Designing a minibinder for a bacterial DnaD domain-containing protein

The target is a bacterial DnaD domain-containing protein: MDERYLRFPRWLEASGLPEKINREIDPQGWLIFRRLVEEDLAQNLFPDWVDYASLDWPNTCGISKENGDRIFHRLGDLGLLEIRDLGETGEFFQYKIAAPLPIPRSPEEVAEGLNESNLPTNPQLWRYWEETKGETKYQKILRLYEKTCGLKMSSRIIEDLVELAEQHPTHHLEKAFAAAREEGVTALGWIRKYLKRVRKDERVQKDWGRPEGLELPEGYSIPGGEGSDREG

The starting minibinder is: SRLEKVKRVFEEFLERFQDKAKEQAKRLEALLKEILDDDDDDDDDDDDKKYSKSLVKAFEDRQKNRFKFKQKRFKKYFKKEEKKER

Predicted structure:
């Protein structure tokens, strides 16, 4: 279903929180909490209450409604959730993952959620992305250029690459440089033109979770069958 | 009865789900307009507007599919519960 392509923040899994929840609440506690985070990311680009129906536990987690509800409320008791019982039925809730959590949502995880679902082009989301740990986007685009276009980078080329990194999401940059390598093209003009078409085509054509290889107009030939398609 | 109360709350739940999806989409559209609005009018205004609309539409389509899935599942649940009360 459309929910199977939601990204989950990797720093949460590395945080020690899964072990703490499973030890202190229930061996299935992390499964439940992970699902609640995924639902939040699915409903919300911006922080808000998450609408949740407890009848979903058997279908999403393979856990009885009763056990899912027990664990859900234990997460609330521990302060990981704020919970409202809608209409006091015990069937429909709103929750908010507590903020600040012991494990705060990082800008990287917000941006990755948008990448997989909505193809981010927005510069404010790119600022969040550039605060991620590991290889910076600037380091990546320099590496992509070196792989594709070769040996020398003038200061003008570096400025152009920085501009491209500021204007385009990483997965578009990867596609553009991969396409240039396949076509044997070494000109940034070609890559810039490709990036403009990729941005336009993916915004128009995309159902979320299916970035295909691009079927560009003539002059933008890309091997459409490569593993650059997102299965997401 | 309890089942009738649950049905009423479920319909309110679905309405809030749709209203929230619309609110989130409007916030996304406003953010994209604010960020892209400094472009001069001759460059990529049409391309940026199409891109912004496609992002908003993708989010709305995702929420629409999630809505349909919830509605279908709960309709099946209510049919089962109605049989139990007979």
């Amino acid at each position: 279903m459309d929910e199977r392509y939601l990204r989950f923040p990797r720093w949460l899994e590395a945080s020690g929180l899964p072990e703490k929840i499973n030890r202190e609440i229930d061996p299935q506690g992390w499964l439940i909490f992970r699902r609640l985070v995924e639902e939040d990311l699915a409903q919300n680009l911006f922080p808000d209450w998450v609408d949740y129906a407890s009848l979903d536990w058997p279908n999403t987690c393979g856990i009885s409604k009763e056990n899912g509800d027990r664990i859900f409320h234990r997460l609330g008791d521990l302060g990981l959730l704020e919970i409202r019982d809608l209409g006091e039925t015990g069937e429909f809730f709103q929750y908010k993952i507590a903020a600040p959590l012991p494990i705060p949502r990082s800008p990287e995880e917000v941006a990755e959620g948008l990448n997989e679902s909505n193809l981010p082009t927005n510069p404010q989301l790119w600022r969040y992305w550039e605060e991620t740990k590991g290889e910076t986007k600037y380091q990546k685009i320099l590496r992509l250029y070196e792989k594709t276009c070769g040996l020398k980078m003038s200061s003008r080329i570096i400025e152009d690459l920085v501009e491209l990194a500021e204007q385009h999401p990483t997965h578009h940059l990867e596609k553009a440089f991969a396409a240039a390598r396949e076509e044997g093209v070494t000109a940034l003009g070609w890559i810039r033109k490709y990036l403009k078409r990729v941005r336009k085509d993916e915004r128009v054509q995309k159902d979320w979770g299916r970035p295909e290889g691009l079927e560009l107009p003539e002059g933008y030939s890309i091997p459409g069958g490569e593993g650059s398609d997102r299965e997401g | 009865s309890r089942l009738e109360k649950v049905k009423r709350v479920f319909e309110e739940f679905l309405e809030r789900f749709q209203d929230k999806a619309k609110e989130q989409a409007k916030r996304l559209e406003a953010l994209l307009k604010e960020i892209l609005d400094d472009d001069d009018d001759d460059d990529d205004d049409d391309d940026d507007k199409k891109y912004s609309k496609s992002l908003v539409k993708a989010f709305e389509d995702r929420q629409k599919n999630r809505f349909k899935f919830k509605q279908k599942r709960f309709k099946k649940y209510f049919k089962k519960e109605e049989k139990k009360e007979r």

All structures and binding outcomes here are computed predictions, not measurements.

Q: What do Lys20Glu and Tyr51Pro do to the starting binder? Lys20, in its first helix, hydrogen-bonds to target Gln43, Asn44 and the Trp49 backbone and touches Asp48. Tyr51, in its second, rests on target Leu119 and Thr121.

A: The variant is a far poorer predicted binder, with no reliable placement on the target. Glutamate may repel target Asp48, and proline may disrupt the helix, but their effects cannot be separated.

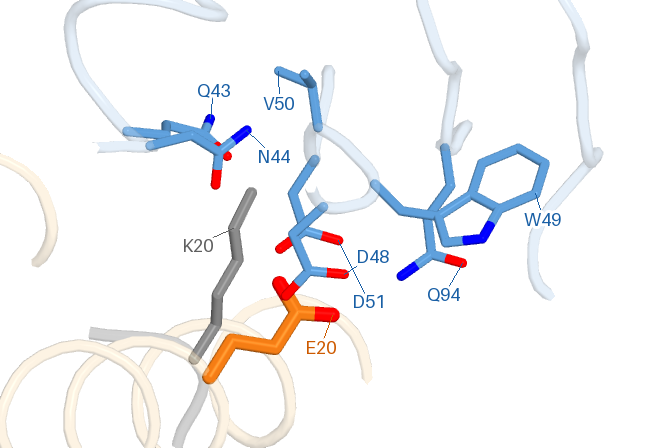
Lys20Glu near target Gln43, Asn44, Asp48 and Trp49, overlaid on the earlier pose, with the old side chain gray, the new one orange and target residues blue. Each close-up shows one of several predicted models, with close polar atoms joined by dashes; the text counts only contacts that most of the models share.

Q: How do Ser54Arg and Phe59Leu fare in the second helix? Ser54 has no lasting target contact, while Phe59 leans on target Leu45.

A: The modelled interaction gets much weaker, and the binder's position becomes uncertain. Arginine may crowd the site, or leucine may cover Leu45 less well. The starting design remains the current lead.

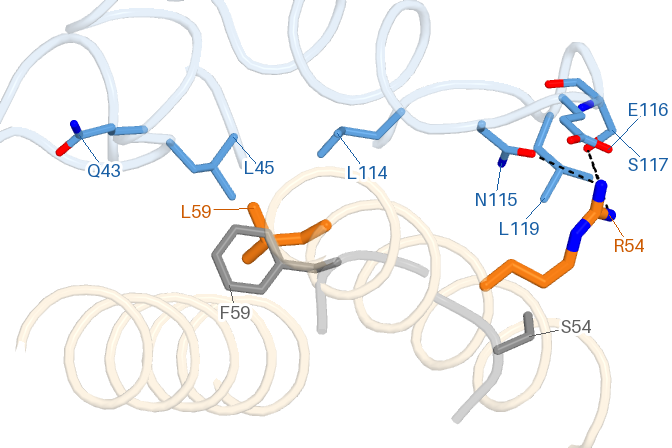
Ser54Arg and Phe59Leu, with target Gln43, Leu45 and Leu119.

Q: What follows from Phe17Leu and Asp44Asn? Phe17 lies against target Gln43, and the binder's loop residue Asp44 makes no regular contact.

A: Predicted binding is about level, so neither is kept. Leu17 touches target Asp51 instead and Lys20 gains a salt bridge to it, while Val6 leaves target Glu91 and Phe92. Gains and losses may cancel.

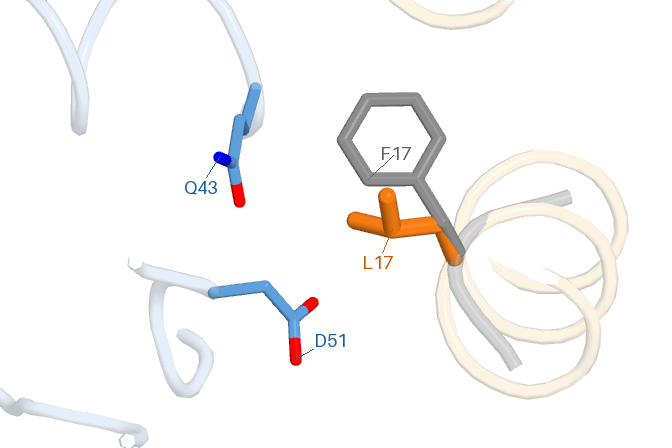
Phe17Leu with target Gln43 and Asp51, the old binder overlaid on the new pose.

Q: What happens with Val9Asp, in the first helix, where valine touches target Leu86, Thr89 and Phe92?

A: This is a better predicted binder and becomes the current lead. Asp9 hydrogen-bonds to target Thr89 and the backbone of Glu88 and Thr89, while binder Arg8 gains a salt bridge to Glu88. A carboxylate suits exposed backbone NH groups, which probably outweighs its closeness to negative Glu88.

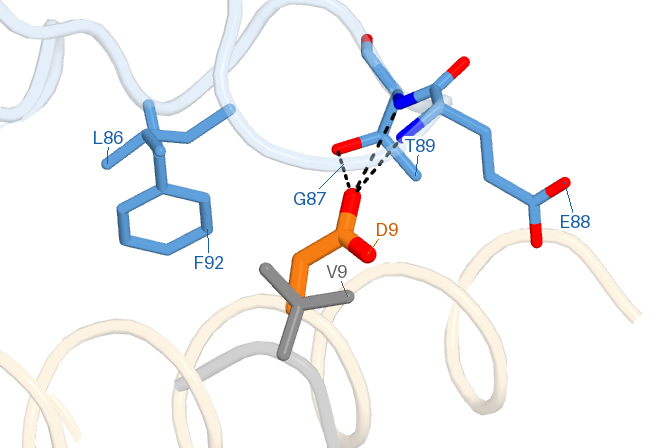
Val9Asp beside target Leu86, Gly87, Glu88, Thr89 and Phe92.

Q: Binder Arg27 lies against target Phe46. What does Arg27Phe do?

A: The modelled interaction gets weaker, and the change is dropped. Phe27 still touches Phe46, but the binder shifts and Lys20 loses target Asp48. A flexible, positive side chain may suit this spot near Asp48 better than a ring.

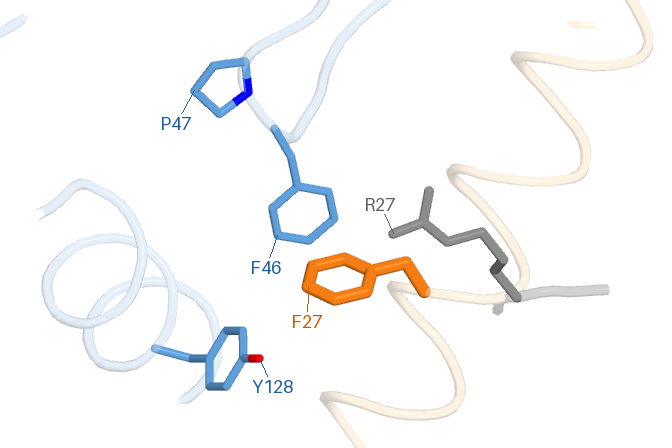
Arg27Phe near target Phe46 and Pro47.

Q: What about Arg66Ala with Phe69Tyr? In the second helix, Arg66 forms a salt bridge with target Glu39 and touches Ala42. Phe69 has no stable contact.

A: The variant is roughly equal by the score and is set aside. Neither new residue engages the target, so the salt bridge seems dispensable.

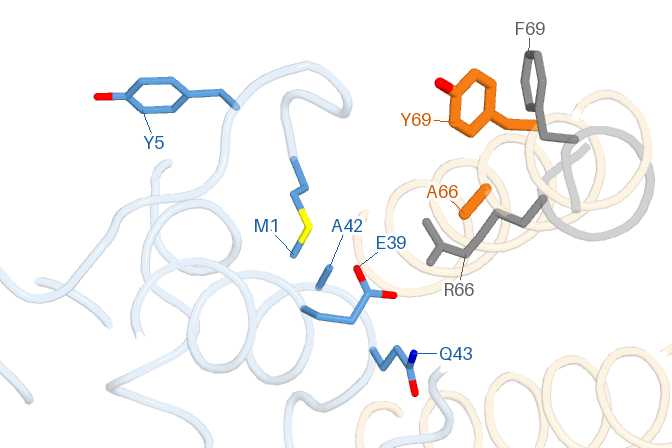
Arg66Ala and Phe69Tyr, with target Glu39, Ala42 and Gln43.

Q: How do Lys20Asn and Tyr77Lys fare? Lys20 bonds to target Gln43, Asn44 and Trp49, and Tyr77 rests on target Leu55.

A: Predicted binding hardly moves, and the current lead stands. Asn20 keeps a hydrogen bond to Asn44, and Lys77 still touches Leu55. Binder Arg16 gains a salt bridge to target Asp51, perhaps offsetting lost contacts.

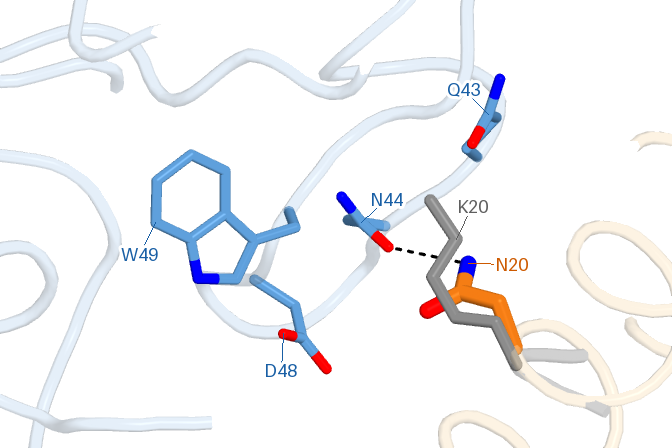
Lys20Asn with target Gln43, Asn44, Asp48 and Trp49, the old binder overlaid on the new pose.

Q: What comes of Asp9Asn and Arg66Lys? Asp9 bonds to the target's Glu88–Thr89 loop, and Arg66 pairs with target Glu39.

A: The result is a poorer predicted binder and is discarded. Asn9 touches only Phe92, binder Lys5 and Arg8 lose Glu88, and Lys66 only grazes Glu39 and Ala42. Since alanine was tolerated at 66, the lost loop bonds are the likelier cause.

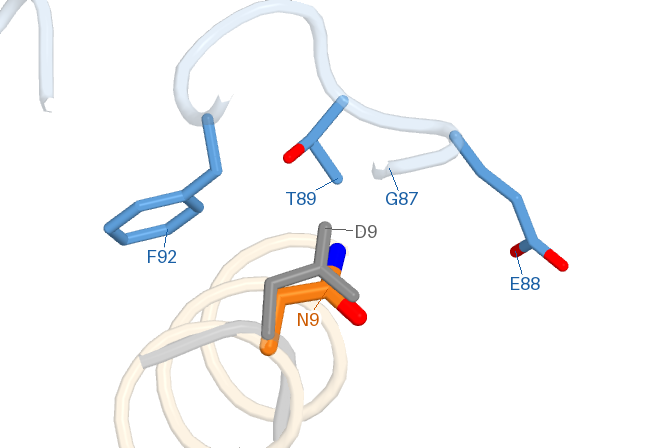
Asp9Asn with target Gly87, Glu88, Thr89 and Phe92, the old binder overlaid on the new pose.

Q: What do Glu23Tyr and Arg73Leu bring? Glu23 sits near the like-charged target Asp48, while Arg73 pairs with target Asp56 and touches Asn59.

A: The modelled interaction is about as strong as before, and neither is kept. Tyr23 reaches target Pro217, and Leu73 lies on Leu55 and Asn59. Added packing and reduced repulsion may balance the lost salt bridge.

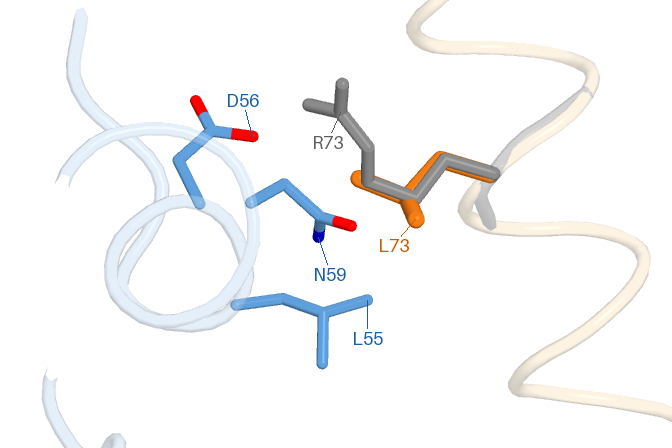
Arg73Leu with target Leu55, Asp56 and Asn59, the old binder overlaid on the new pose.

Q: What if Lys20Asn is paired with Arg2Tyr? Arg2 bonds to the target's Thr89 backbone and pairs with Glu91, while Lys20 lies by target Gln43 and Asn44.

A: The pair is superior by the score and enters the current lead. Tyr2 rests on Thr89 and hydrogen-bonds to Glu91, Asn20 bonds to Asn44, and Arg16 again pairs with target Asp51. Tyrosine's ring and hydroxyl plausibly suit the loop, but neither change is tested alone.

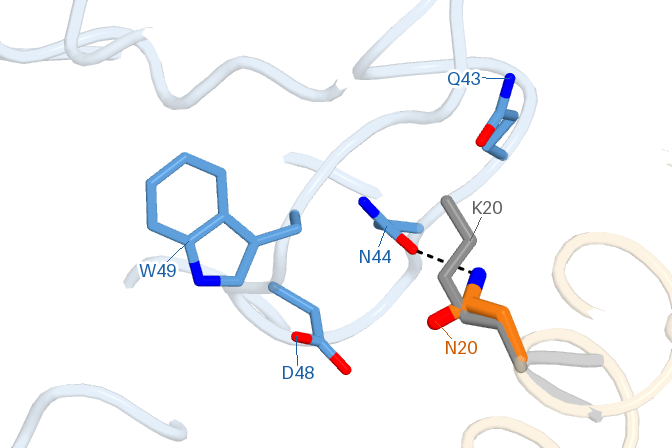
Lys20Asn beside target Gln43, Asn44, Asp48 and Trp49, the old binder overlaid on the new pose.

Q: How does Arg66Met fare alone, replacing the arginine that meets target Glu39 and Ala42?

A: Predicted binding is essentially unchanged, so arginine stays. Met66 lies on Ala42 and Gln43, and binder Arg62 bonds to the Ala42 backbone. Again, the charge at 66 looks optional.

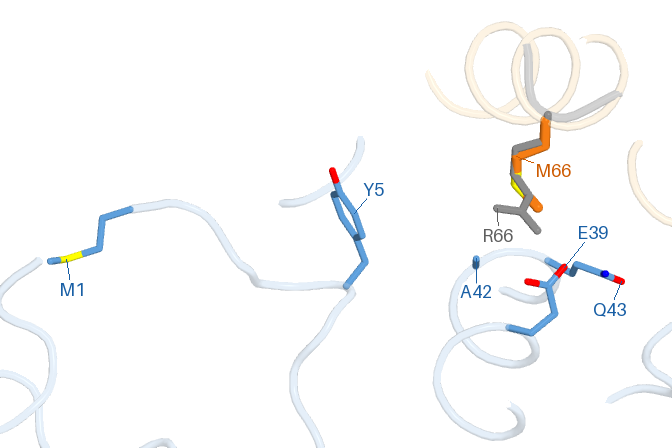
Arg66Met near target Glu39, Ala42 and Gln43.

Q: Glu12, in the first helix, just brushes target Gly87. What does Glu12Leu do?

A: It is comparable by the score and is not adopted. Leu12 and binder Phe13 both reach target Leu86, but this extra hydrophobic contact seems to add little.

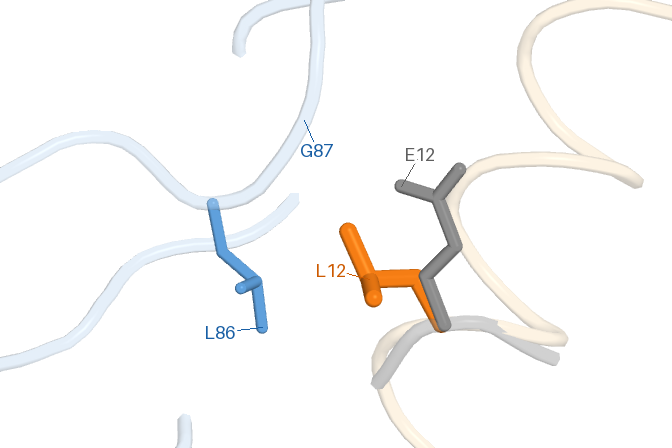
Glu12Leu beside target Leu86 and Gly87.

Q: What about Phe13Met with Leu32His? Phe13 sits on target Asp51, Tyr52 and Phe92, while Leu32 has no persistent contact.

A: The modelled interaction holds about steady, and the current lead is retained. Met13 loses Tyr52 but keeps the other partners, and His32 stays clear. A large nonpolar side chain may be enough at 13.

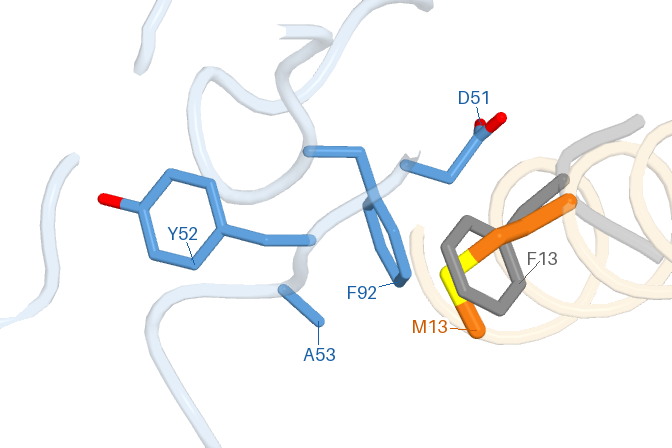
Phe13Met with target Asp51, Tyr52 and Phe92.

Q: What follows from Arg27Lys and Phe74Ser? In the current lead, Arg27 touches target Phe46, bonds to the Pro47 backbone and pairs with Asp48. Phe74 covers target Ala53, Leu55 and Phe92.

A: Predicted binding is much the same, and neither is kept. Lys27 retains only Phe46, Ser74 loses contact, and Arg8 parts from target Glu88. The contacts do not explain why this costs so little.

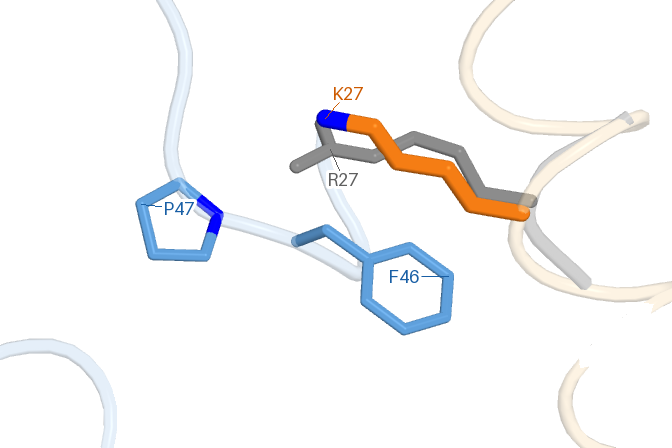
Arg27Lys with target Phe46 and Pro47, the old binder overlaid on the new pose.

Q: How do Arg16His and Ala58His fare? Arg16 pairs with target Asp51 and touches Leu86, while Ala58, in the second helix, has no settled contact.

A: The modelled interaction gets stronger, and both join the current lead. His16 rests on Asp51, His58 stays off the target, binder Glu12 reaches Leu86, and Arg66 reaches Gln43. The shifted pose may fit better, though neither change can be credited alone.

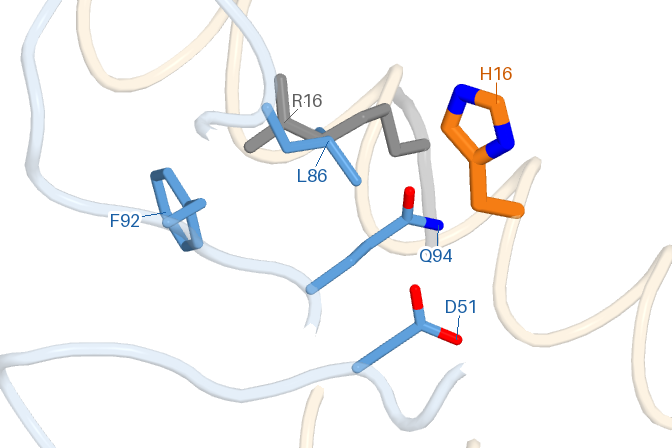
Arg16His near target Asp51, Leu86 and Phe92.

Q: Binder Tyr51 by now has no consistent target contact. What does Tyr51Trp do?

A: The variant is about even by the score, so tyrosine remains. Trp51 finds no partner either, which probably explains the tie.

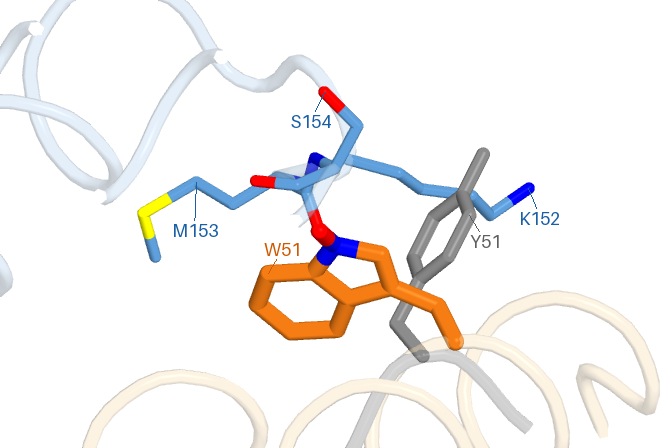
Tyr51Trp with target Lys152, Met153 and Ser154.

Q: What comes of Asp48Asn and Gln63Met in the second helix? The binder's Asp48 makes no lasting contact, while Gln63 hydrogen-bonds to the target's Ala42 backbone.

A: This variant is inferior by the score and is dropped. Met63 touches target Gln43, which Arg66 loses, and Asn48 stays unengaged. Methionine cannot donate glutamine's hydrogen bond, a likely but unisolated cause.

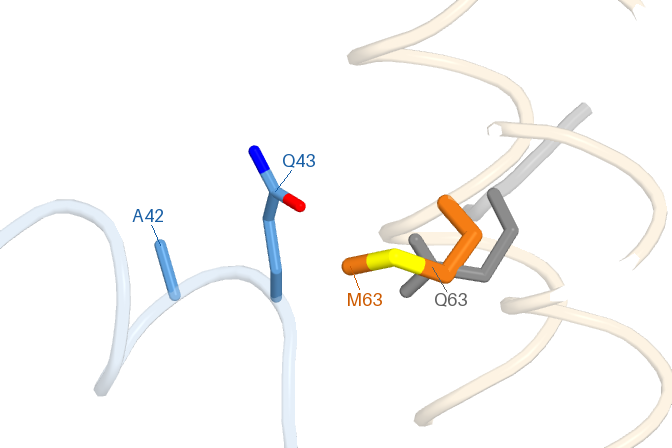
Gln63Met beside target Ala42 and Gln43.

Q: What do Lys5Tyr and Asp48Lys do? Lys5 lies against target Glu88, and binder Asp48 has no regular partner.

A: Predicted binding stays about level, and neither is kept. Tyr5 skims target Thr89, Lys48 stays clear, and Asp9 no longer sits close to Glu88. Less repulsion may offset the lost contact.

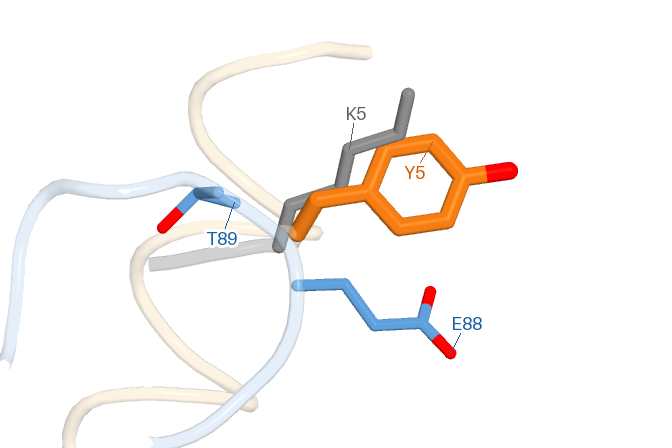
Lys5Tyr near target Glu88 and Thr89.

The best design carries Arg2Tyr, Val9Asp, Arg16His, Lys20Asn and Ala58His. It is a far better predicted binder than the start, with a confidently modelled interface: SYLEKVKRDFEEFLEHFQDNAKEQAKRLEALLKEILDDDDDDDDDDDDKKYSKSLVKHFEDRQKNRFKFKQKRFKKYFKKEEKKER

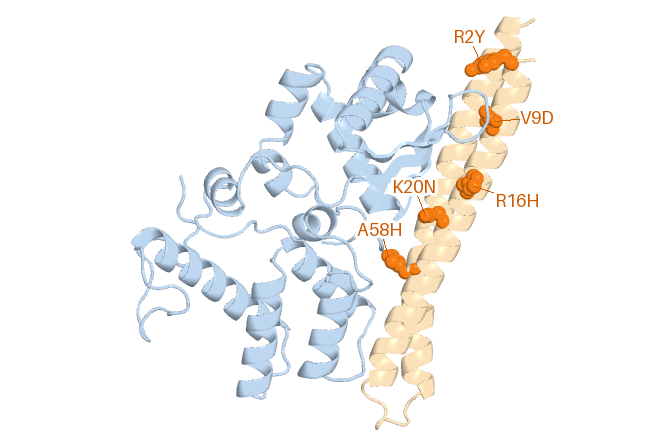
The final complex, with the target pale blue, the binder pale orange and side chains that differ from the start as orange spheres.

The predictions favor a binder whose first helix grips the target's Leu86–Phe92 stretch. Aspartate at 9, bonding to the loop backbone, is the best-supported choice, with Arg8 beside target Glu88 and Tyr2 on Thr89 and Glu91. Nonpolar residues at binder positions 6, 10 and 13 cover target Phe92, and histidine fits at 16 against Asp51.

Around target Ala42–Phe46, the predictions favor hydrogen-bonding amides at binder positions 20, 24 and 63, hydrophobic residues at 28, 31 and 59, and a flexible positive side chain at 27. The second helix also meets target Glu39, Leu55 and Asp56, but positions 66, 73, 74 and 77 tolerate replacement.

The predictions argue against phenylalanine at 27. Less certainly, because these changes came in pairs, they disfavor asparagine at 9, methionine at 63, glutamate at 20 with proline at 51, and arginine at 54 with leucine at 59.